# Designing a minibinder for an Hpt protein

The target is an Hpt protein from Desulfovibrionaceae.

Target sequence: MIDTPIVEIIDPDLEELMERFFDNSRKDIKSMRTALECKDFETLTRLGHTAKGTGYGYGFKGMGKIGLALEEAAKMKDCVTSHMHIDRMELYLSTVKVKFGK

Starting binder sequence: SIEGETEEEEEKRLSRKLFRSQWRQLEKAAEDRLKDKPDKKKAKEILRKVKKLIKQKVDVTEKMAQGNPDALKVDAEDLLELVLEEHPELRN

In silico complex, binder last:
């Protein structure tokens, strides 16, 4: 279902922050998986909220959308859906293409 | 990076870049929401108010962060929602 990678248009001023963004996001994925394994839905909700805000704040709209979906699933304590959105976010981060522009 | 820059100076510079980018992103979102309004004069007035409110919020957050970009992980959706609560006519 992902025949074409998602391309995000990112502010050129943020180019220097890209490595940090991806590194921090991958660390957050690990934290999300740990929170879900421990059934710590309060932490998972917070991590989803943060991914939503960070994704939109940097211009990674796909990450923002997935973060919102994860936050909502975690509020419902929906383990299966939460697990799916964590997987979606990890795949998005590994496949997204960055293009700099305004 | 800038040669001779301390880690603290780098963090402050990077946090400013992030704030400016978020500010421009929110400003563009507000402009997009207003471009199709039938009363263009009123839409421009509202846009000025939105830009002022966004700038005030960004300036306060930047002062509190003191050059730490991780402290600037402000949810842009939350900032925009705060502006829309003050000006519900901008919602669509």
């Amino acid at each position: 279902m992902i025949d074409t990678p998602i391309v995000e248009i990112i502010d050129p001023d943020l180019e220097e922050l890209m490595e940090r963004f991806f590194d921090n996001s991958r660390k957050d994925i690990k934290s999300m998986r740990t929170a879900l394994e421990c059934k710590d839905f309060e932490t998972l909700t917070r991590l989803g909220h943060t991914a939503k805000g960070t994704g939109y704040g940097y211009g990674f709209k796909g990450m923002g959308k997935i973060g919102l979906a994860l936050e909502e699933a975690a509020k419902m304590k929906d383990c299966v859906t939460s697990h799916m959105h964590i997987d979606r976010m990890e795949l998005y981060l590994s496949t997204v293409k960055v293009k700099f522009g305004k | 990076s800038i040669e001779g820059e301390t880690e603290e100076e780098e963090e402050k510079r990077l946090s400013r870049k992030l704030f400016r980018s978020q500010w421009r992103q929110l400003e563009k979102a507000a402009e997009d929401r207003l471009k199709d309004k039938p009363d263009k004069k009123k839409a421009k007035e509202i846009l000025r108010k939105v830009k002022k409110l966004i700038k005030q919020k960004v300036d306060v957050t930047e002062k509190m962060a003191q050059g730490n970009p991780d402290a600037l992980k402000v949810d842009a959706e939350d900032l925009l929602e705060l502006v829309l609560e003050e000006h519900p006519e901008l919602r669509n």

All structures and binding effects described here are computed predictions, not measurements.

## 1. R13Q, Q22Y, R24Y

In the starting binder, our first template, R13 pairs with target E16, Q22 rests on target G57, and R24 forms salt bridges with target D11 and D13. Is the R13Q, Q22Y, R24Y variant likely to gain or lose affinity?

Prediction: Likely to lose a great deal. The variant cannot be placed reliably on the target. Lost charge pairing or tyrosine bulk could be responsible, but the mutations cannot be judged separately.

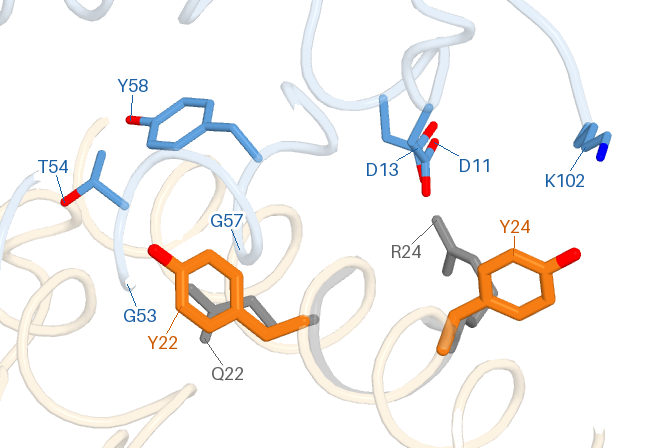
R24Y and Q22Y near target D11, D13 and G57, with old side chains gray, new ones orange and target residues blue. In every panel, a dashed line is a polar contact in that particular model; the text goes by what most predictions agree on, which may be fewer bonds.

## 2. L18A, Q22Y, K73H

Binder L18 lies against target L14 and Y58, Q22 meets target G57, and loop residue K73 grazes target N24 and T54. Say we introduce L18A, Q22Y and K73H: gain, loss or no real change in binding?

Prediction: A large loss. Again no dependable binding arrangement emerges. Alanine may leave a hydrophobic patch uncovered, and Q22Y, shared with variant 1, is also suspect.

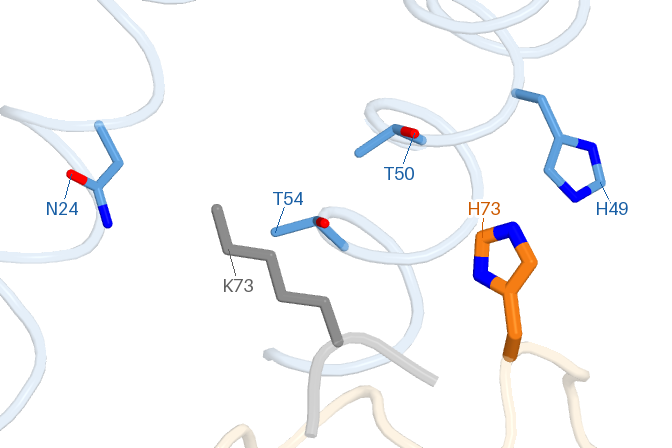
K73H near target N24 and T54, with the variant laid onto the earlier design's pose.

## 3. K73Y

K73Y alone replaces the loop lysine that brushes target N24 and T54. What is the expected outcome relative to the template?

Prediction: Likely comparable. Tyrosine settles against target G53 without evident benefit, suggesting that the lysine's charge matters little here. The template stays.

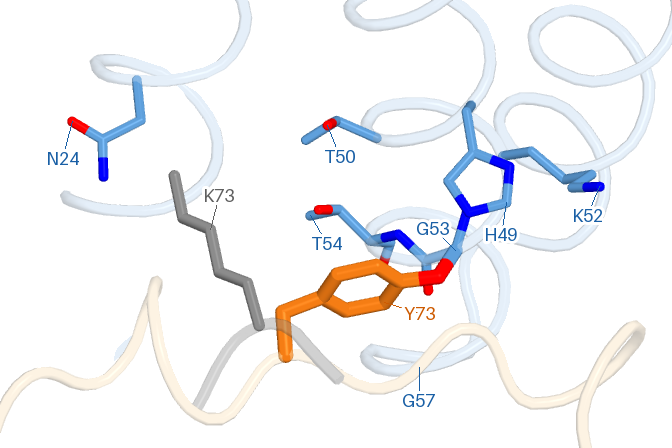
K73Y beside target N24, G53 and T54.

## 4. L14R, R24G, D70E, D75S

In the binder's first helix, L14 covers target E16 and L17, and R24 pairs with target D11 and D13. In its loop, D70 skims target N24 and D75 pairs with target K52. Do L14R, R24G, D70E and D75S leave binding unchanged?

Prediction: No, predicted binding drops sharply, and the binder's placement becomes uncertain. Removing hydrophobic packing and salt bridges while putting glycine in a helix offers several possible causes.

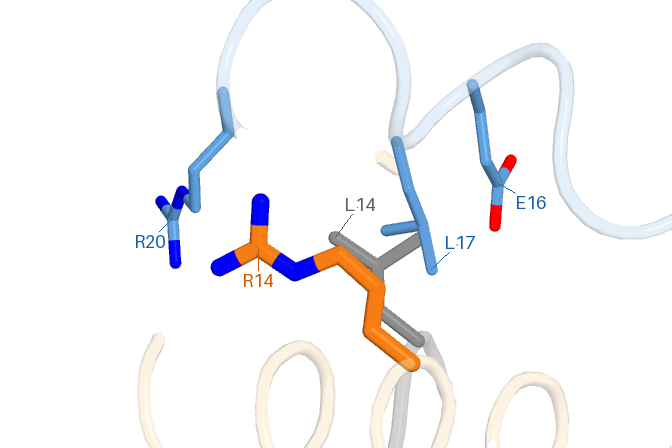
Binder L14R near target E16, L17 and R20.

## 5. Q22I

Binder Q22, in the first helix, rests on target G57. Is the Q22I variant likely to gain or lose affinity?

Prediction: Likely to gain substantially. Isoleucine keeps that contact. Because glycine has no side chain, it leaves a shallow surface that a compact hydrophobic residue probably covers better than polar glutamine does. The binder's loop also engages: D70 hydrogen-bonds to target N24, and K73 reaches target D28 and T50. This variant becomes the template.

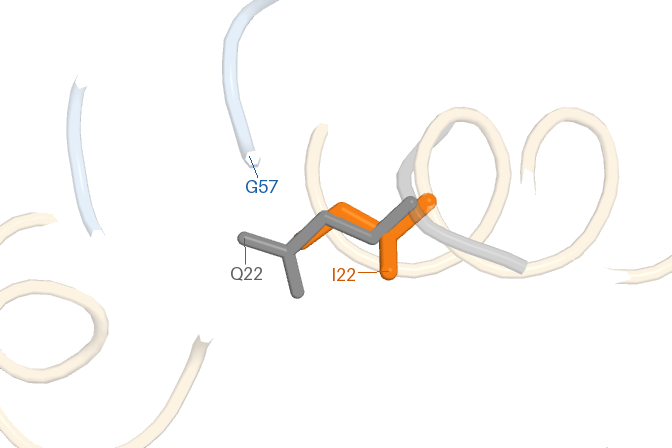
Q22I beside target G57.

## 6. K17N

Binder K17, in the first helix, forms a salt bridge with target E16. Say we introduce K17N: gain, loss or no real change?

Prediction: No real change. Asparagine lies against target D13 and hydrogen-bonds to its backbone, while contacts around the binder's loop and third helix reshuffle. The exchanges appear to balance, and the template keeps K17.

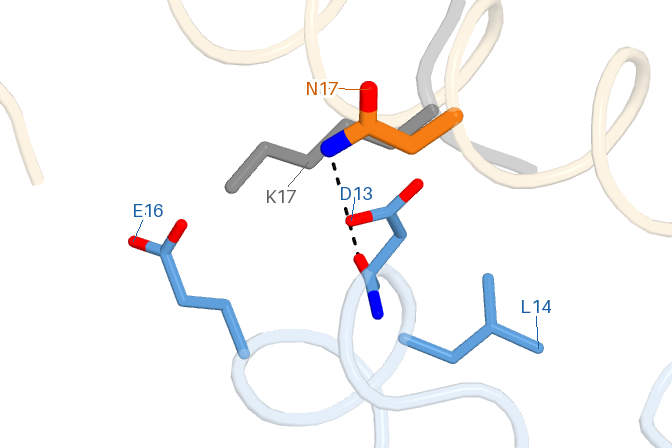
K17N near target D13, L14 and E16.

## 7. K57G, P69V, K73H, A76F

Binder K57, in the second helix, has no lasting target contact. P69 touches target L17, K73 engages target D28, T50 and T54, and A76 sits on target G53. How should K57G, P69V, K73H and A76F compare with the template?

Prediction: Likely impaired. Valine meets target R20 and phenylalanine spreads across target G53, Y56 and G57, but histidine retains only packing with target T50. Lost polar contacts, or a helix loosened by glycine, may outweigh the broader coverage.

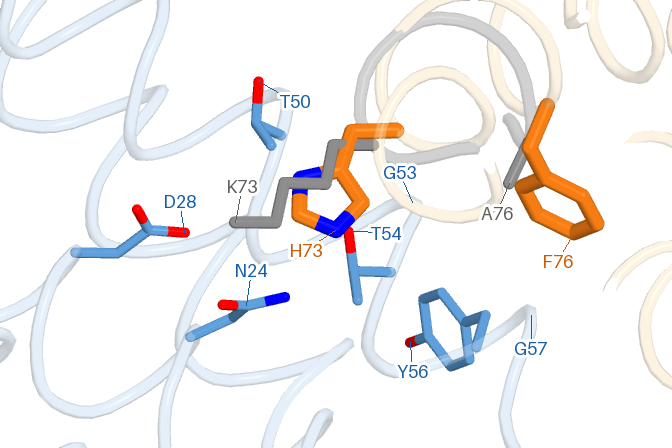
K73H and A76F near target D28, T50, G53 and Y56.

## 8. S21K

Binder S21, in the first helix, hydrogen-bonds to target D11 and nestles against target L14. Does S21K leave binding unchanged?

Prediction: No, modelled binding falls steeply, with no trustworthy pose. Lysine might seem a natural partner for aspartate, but this closely packed spot probably suits a short hydrogen-bonding side chain better.

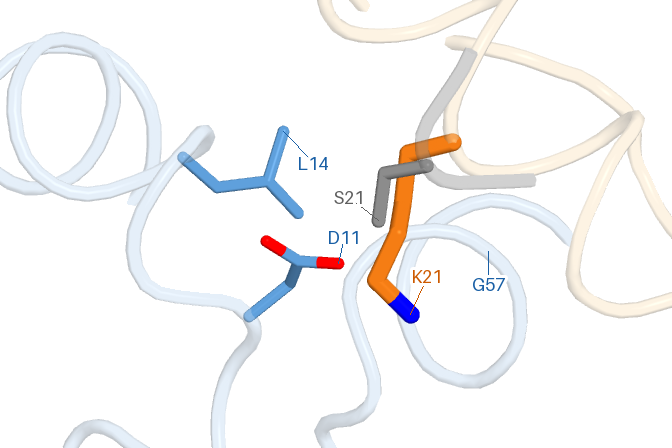
S21K near target D11, L14 and G57.

## 9. S15A, E31R, R33Q

Binder S15, E31 and R33 lie in the first helix without persistent target contacts. Is the S15A, E31R, R33Q variant likely to gain or lose affinity?

Prediction: Likely to lose affinity. The new residues also stay clear, while binder V74 and D75 gain hydrogen bonds to target T54 and H49, respectively. The contacts do not explain the loss.

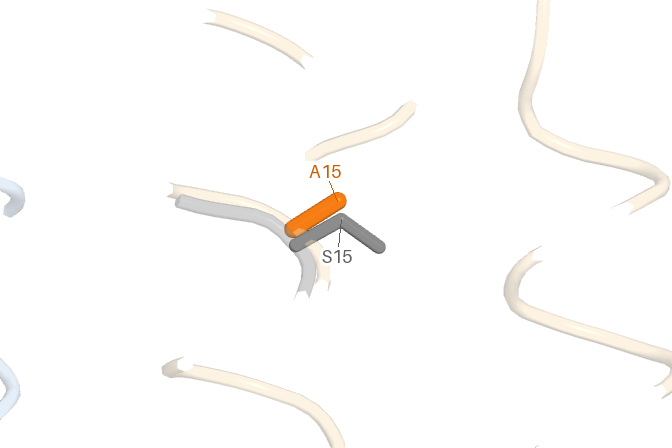
S15A, with no target residue close enough to be drawn.

## 10. E10R

Binder E10, in the first helix, sits near the similarly negative target E16. Say we reverse its charge with E10R: gain, loss or no real change?

Prediction: No real change. Arginine ends up near the positive target R20, apparently trading one repulsion for another. The template stays.

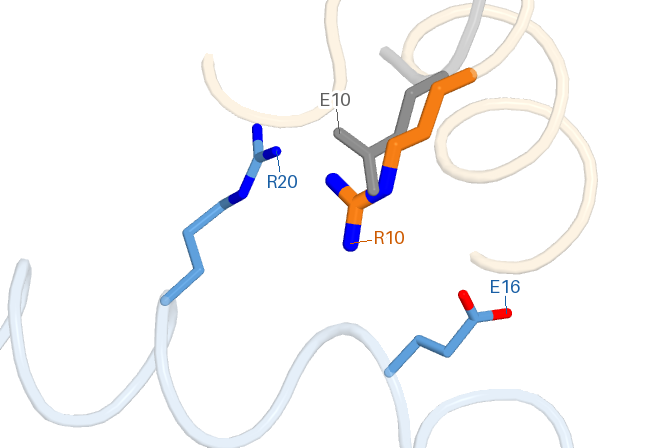
E10R near target E16 and R20.

## 11. K28Y

Binder K28, farther along the first helix, makes no regular contact with the target. What outcome is expected from K28Y relative to the template?

Prediction: Likely impaired. Tyrosine finds no partner either, and binder A76 loses touch with target G53. Any effect seems indirect, since nothing at the mutated site accounts for it.

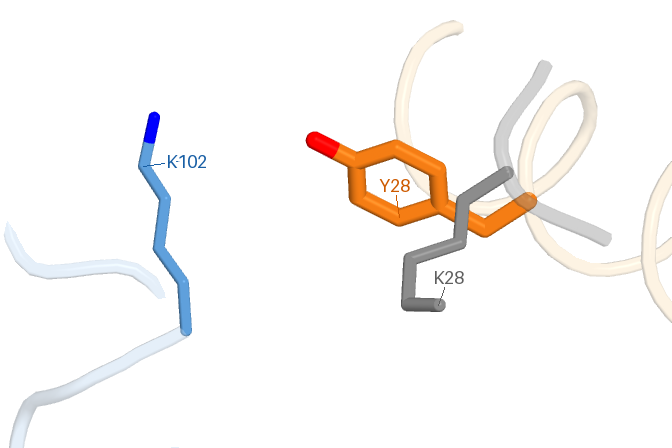
K28Y with target K102.

## 12. L18I, S21Y, K28Y, K73H

Binder L18 touches target L14 and Y58, S21 bonds to target D11, K28 is free, and K73 engages target D28, T50 and T54. Do L18I, S21Y, K28Y and K73H leave binding unchanged?

Prediction: No, computed binding is much weaker. The pose shifts. Binder Y21 still bonds to target D11, but I18 moves from target L14 to L17, and binder R24, Q25 and position 73 lose their polar contacts. Bulk at position 21 may displace the helix, consistent with S21K, though K28Y is also unfavorable alone.

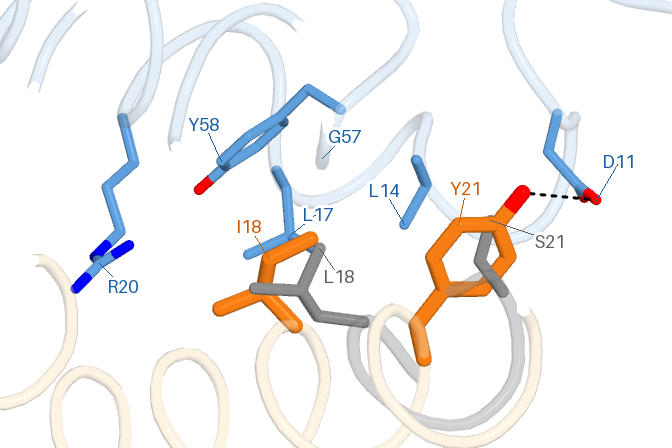
L18I and S21Y near target D11, L14, L17 and Y58.

## 13. E10R, W23Q, A76P

Binder E10 lies near target E16, W23 has no stable target contact, and A76 opens the third helix against target G53. Is the E10R, W23Q, A76P variant likely to gain or lose affinity?

Prediction: Likely to gain affinity. Proline rests on target Y56 and G57, and arginine pairs with target E16 while remaining near target R20. Binder Q25 bonds to the backbone of target Y56 and D75 pairs with target K52, although K73 releases target D28.

Proline often suits a helix's first turn and may steady this one, but no single mutation can be credited. All three enter the template.

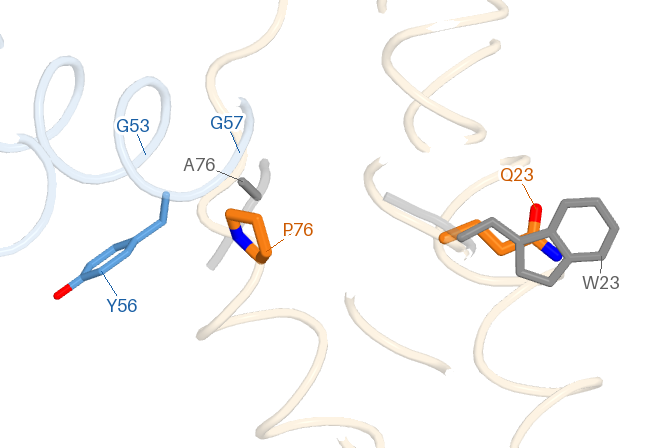
A76P and W23Q with target G53, Y56 and G57, the old binder laid onto the new pose.

## 14. K17N, T61A, K73F, H87Y

Binder K17 contacts target D13 and E16, K73 now only brushes target H49 and T50, and binder T61 and H87 lie off the interface. Say we introduce K17N, T61A, K73F and H87Y: gain, loss or no real change?

Prediction: Gain. Asparagine again bonds to the backbone of target D13, and binder D78 gains a salt bridge with target K52. The other new residues make no lasting target contact. Since K17N alone is neutral in variant 6, the benefit may depend on its companions or the newer background. All four are carried forward.

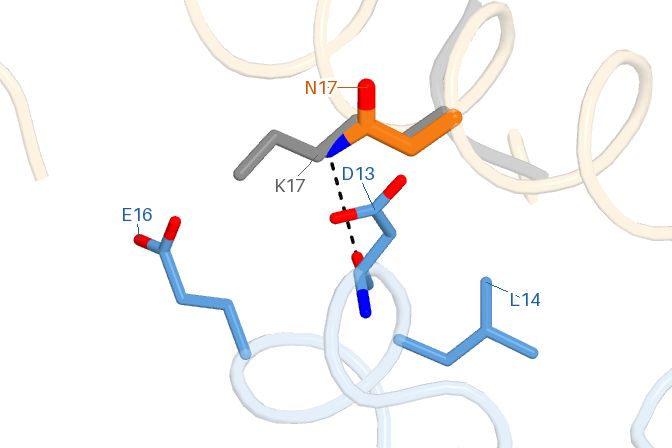
K17N beside target D13, L14 and E16.

## 15. K42E, A71K, P76L, Y87R

Binder P76 covers target Y56 and G57, whereas binder K42, A71 and Y87 have no consistent target partners. How should K42E, A71K, P76L and Y87R compare with the template?

Prediction: Likely impaired. Leucine touches only target Y56, binder Q25 switches its hydrogen bond to the backbone of target G57, and D78 loses target K52. This fits a positioning role for proline, though the charge changes could also contribute.

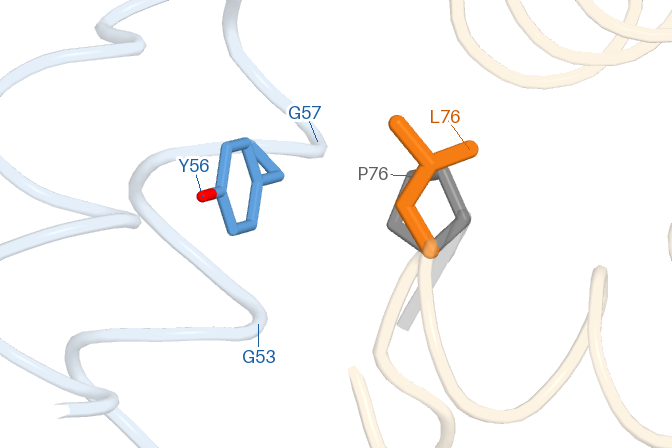
P76L near target G53, Y56 and G57.

## 16. N17T, L18M, L72K, V74A

Binder N17 bonds to target D13, L18 lies against target L14 and Y58, and loop residues L72 and V74 skim the surface around target G53. Do N17T, L18M, L72K and V74A leave binding unchanged?

Prediction: No, expected binding declines greatly. Threonine loses the hydrogen bond, methionine keeps only target Y58, lysine turns to target T50, and alanine falls out of contact. Binder P69 also leaves target L17, so thinner hydrophobic packing is a plausible contributor.

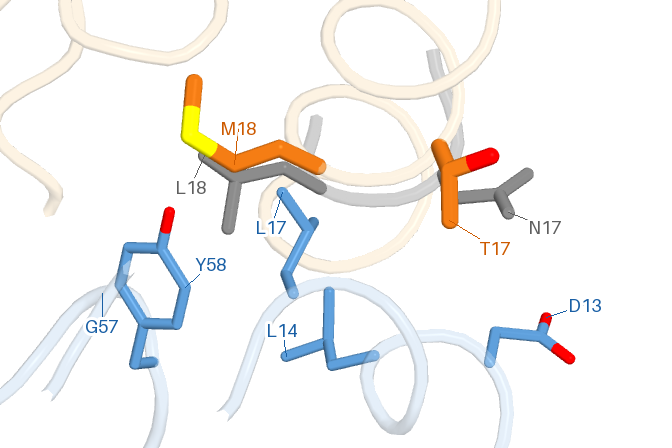
L18M and N17T near target D13, L14 and Y58.

## 17. L72F

Binder L72 lightly touches target G53, T54 and G57 from the loop. Is the L72F variant likely to gain or lose affinity?

Prediction: Likely neither; affinity probably holds. The ring lies more fully against target G53 and T54, suggesting room for bulk but little reward. The template keeps leucine.

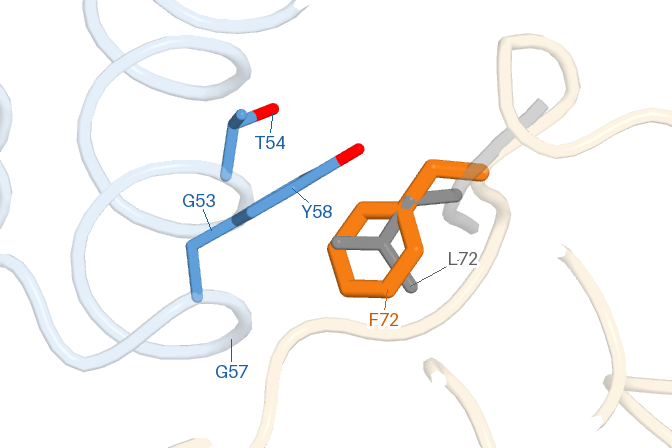
L72F near target G53, T54 and G57.

## 18. N17K, I22Y, P69E

Binder N17 bonds to target D13, I22 covers target G57, and P69 rests on target L17 and R20. Say we introduce N17K, I22Y and P69E: gain, loss or no real change?

Prediction: A large loss. Lysine pairs with target E16 and tyrosine still meets target G57, but glutamate disengages, and binder R10 and D70 lose their salt bridges. Earlier templates tolerate K17, so suspicion falls on the lost proline packing and on Y22, also present in variants 1 and 2.

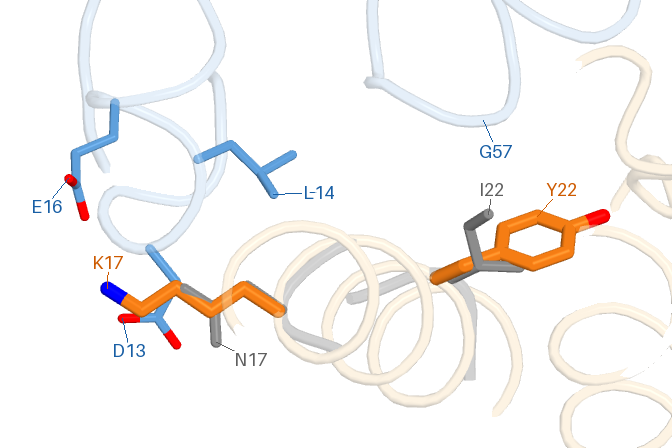
N17K and I22Y near target D13, E16 and G57.

## 19. R24H

Binder R24 pairs with target D11 and D13 but lies near the positive target K102. What is the expected outcome of R24H relative to the template?

Prediction: Likely comparable. Histidine makes no sustained target contact. Relief from repulsion may offset the lost salt bridges, or those bridges may contribute little. The template keeps R24.

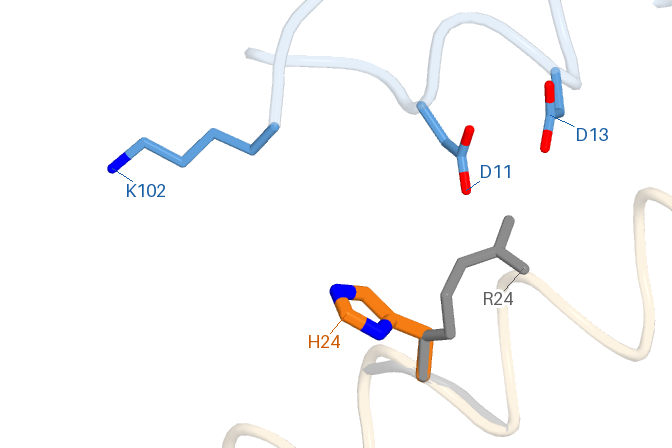
R24H near target D11, D13 and K102.

## The final design

The best design is variant 14, predicted to bind far better than the start. It carries E10R, K17N, Q22I, W23Q, T61A, K73F, A76P and H87Y.

Final sequence: SIEGETEEEREKRLSRNLFRSIQRQLEKAAEDRLKDKPDKKKAKEILRKVKKLIKQKVDVAEKMAQGNPDALFVDPEDLLELVLEEYPELRN

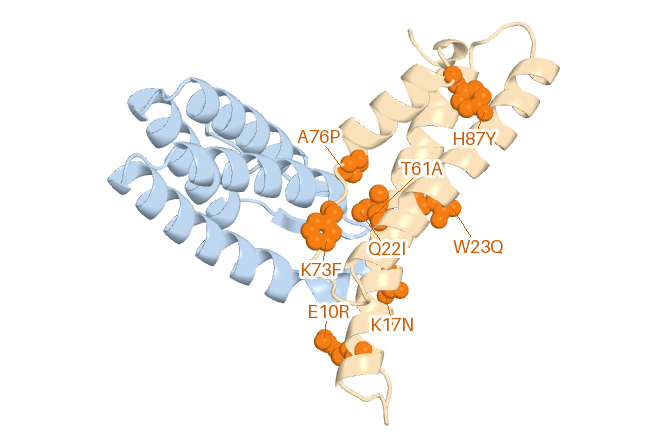
The final complex, with the target pale blue, the binder pale orange and side chains that differ from the start as orange spheres.

## What this target wants from a binder

The predictions most clearly favor a compact hydrophobic residue, isoleucine, at binder position 22 over target G57, and a small hydrogen-bonding residue, serine, at position 21 beside target D11. Binder L14 and L18 cover the hydrophobic surface of target L14, L17 and Y58, while P69 rests on target L17 and R20 and P76 on target Y56 and G57. Support for these leucines and prolines comes only from combined mutations.

Complementary polar groups surround this packing in the model. Binder R10 and R13 face target E16, N17 bonds to the backbone of target D13, and Q25 to that of target Y56. Binder E11 and D70 pair with target R20, and D75 and D78 with target K52. Not every salt bridge seems necessary, as R24H suggests.

The predictions argue against long or bulky residues at binder position 21 and tyrosine at 28, and less directly against tyrosine at 22 or charged replacements at 14 and 69. Extra aromatic contact from position 72 or 73 brings no predicted gain by itself, so a close fit appears to matter more than added contact.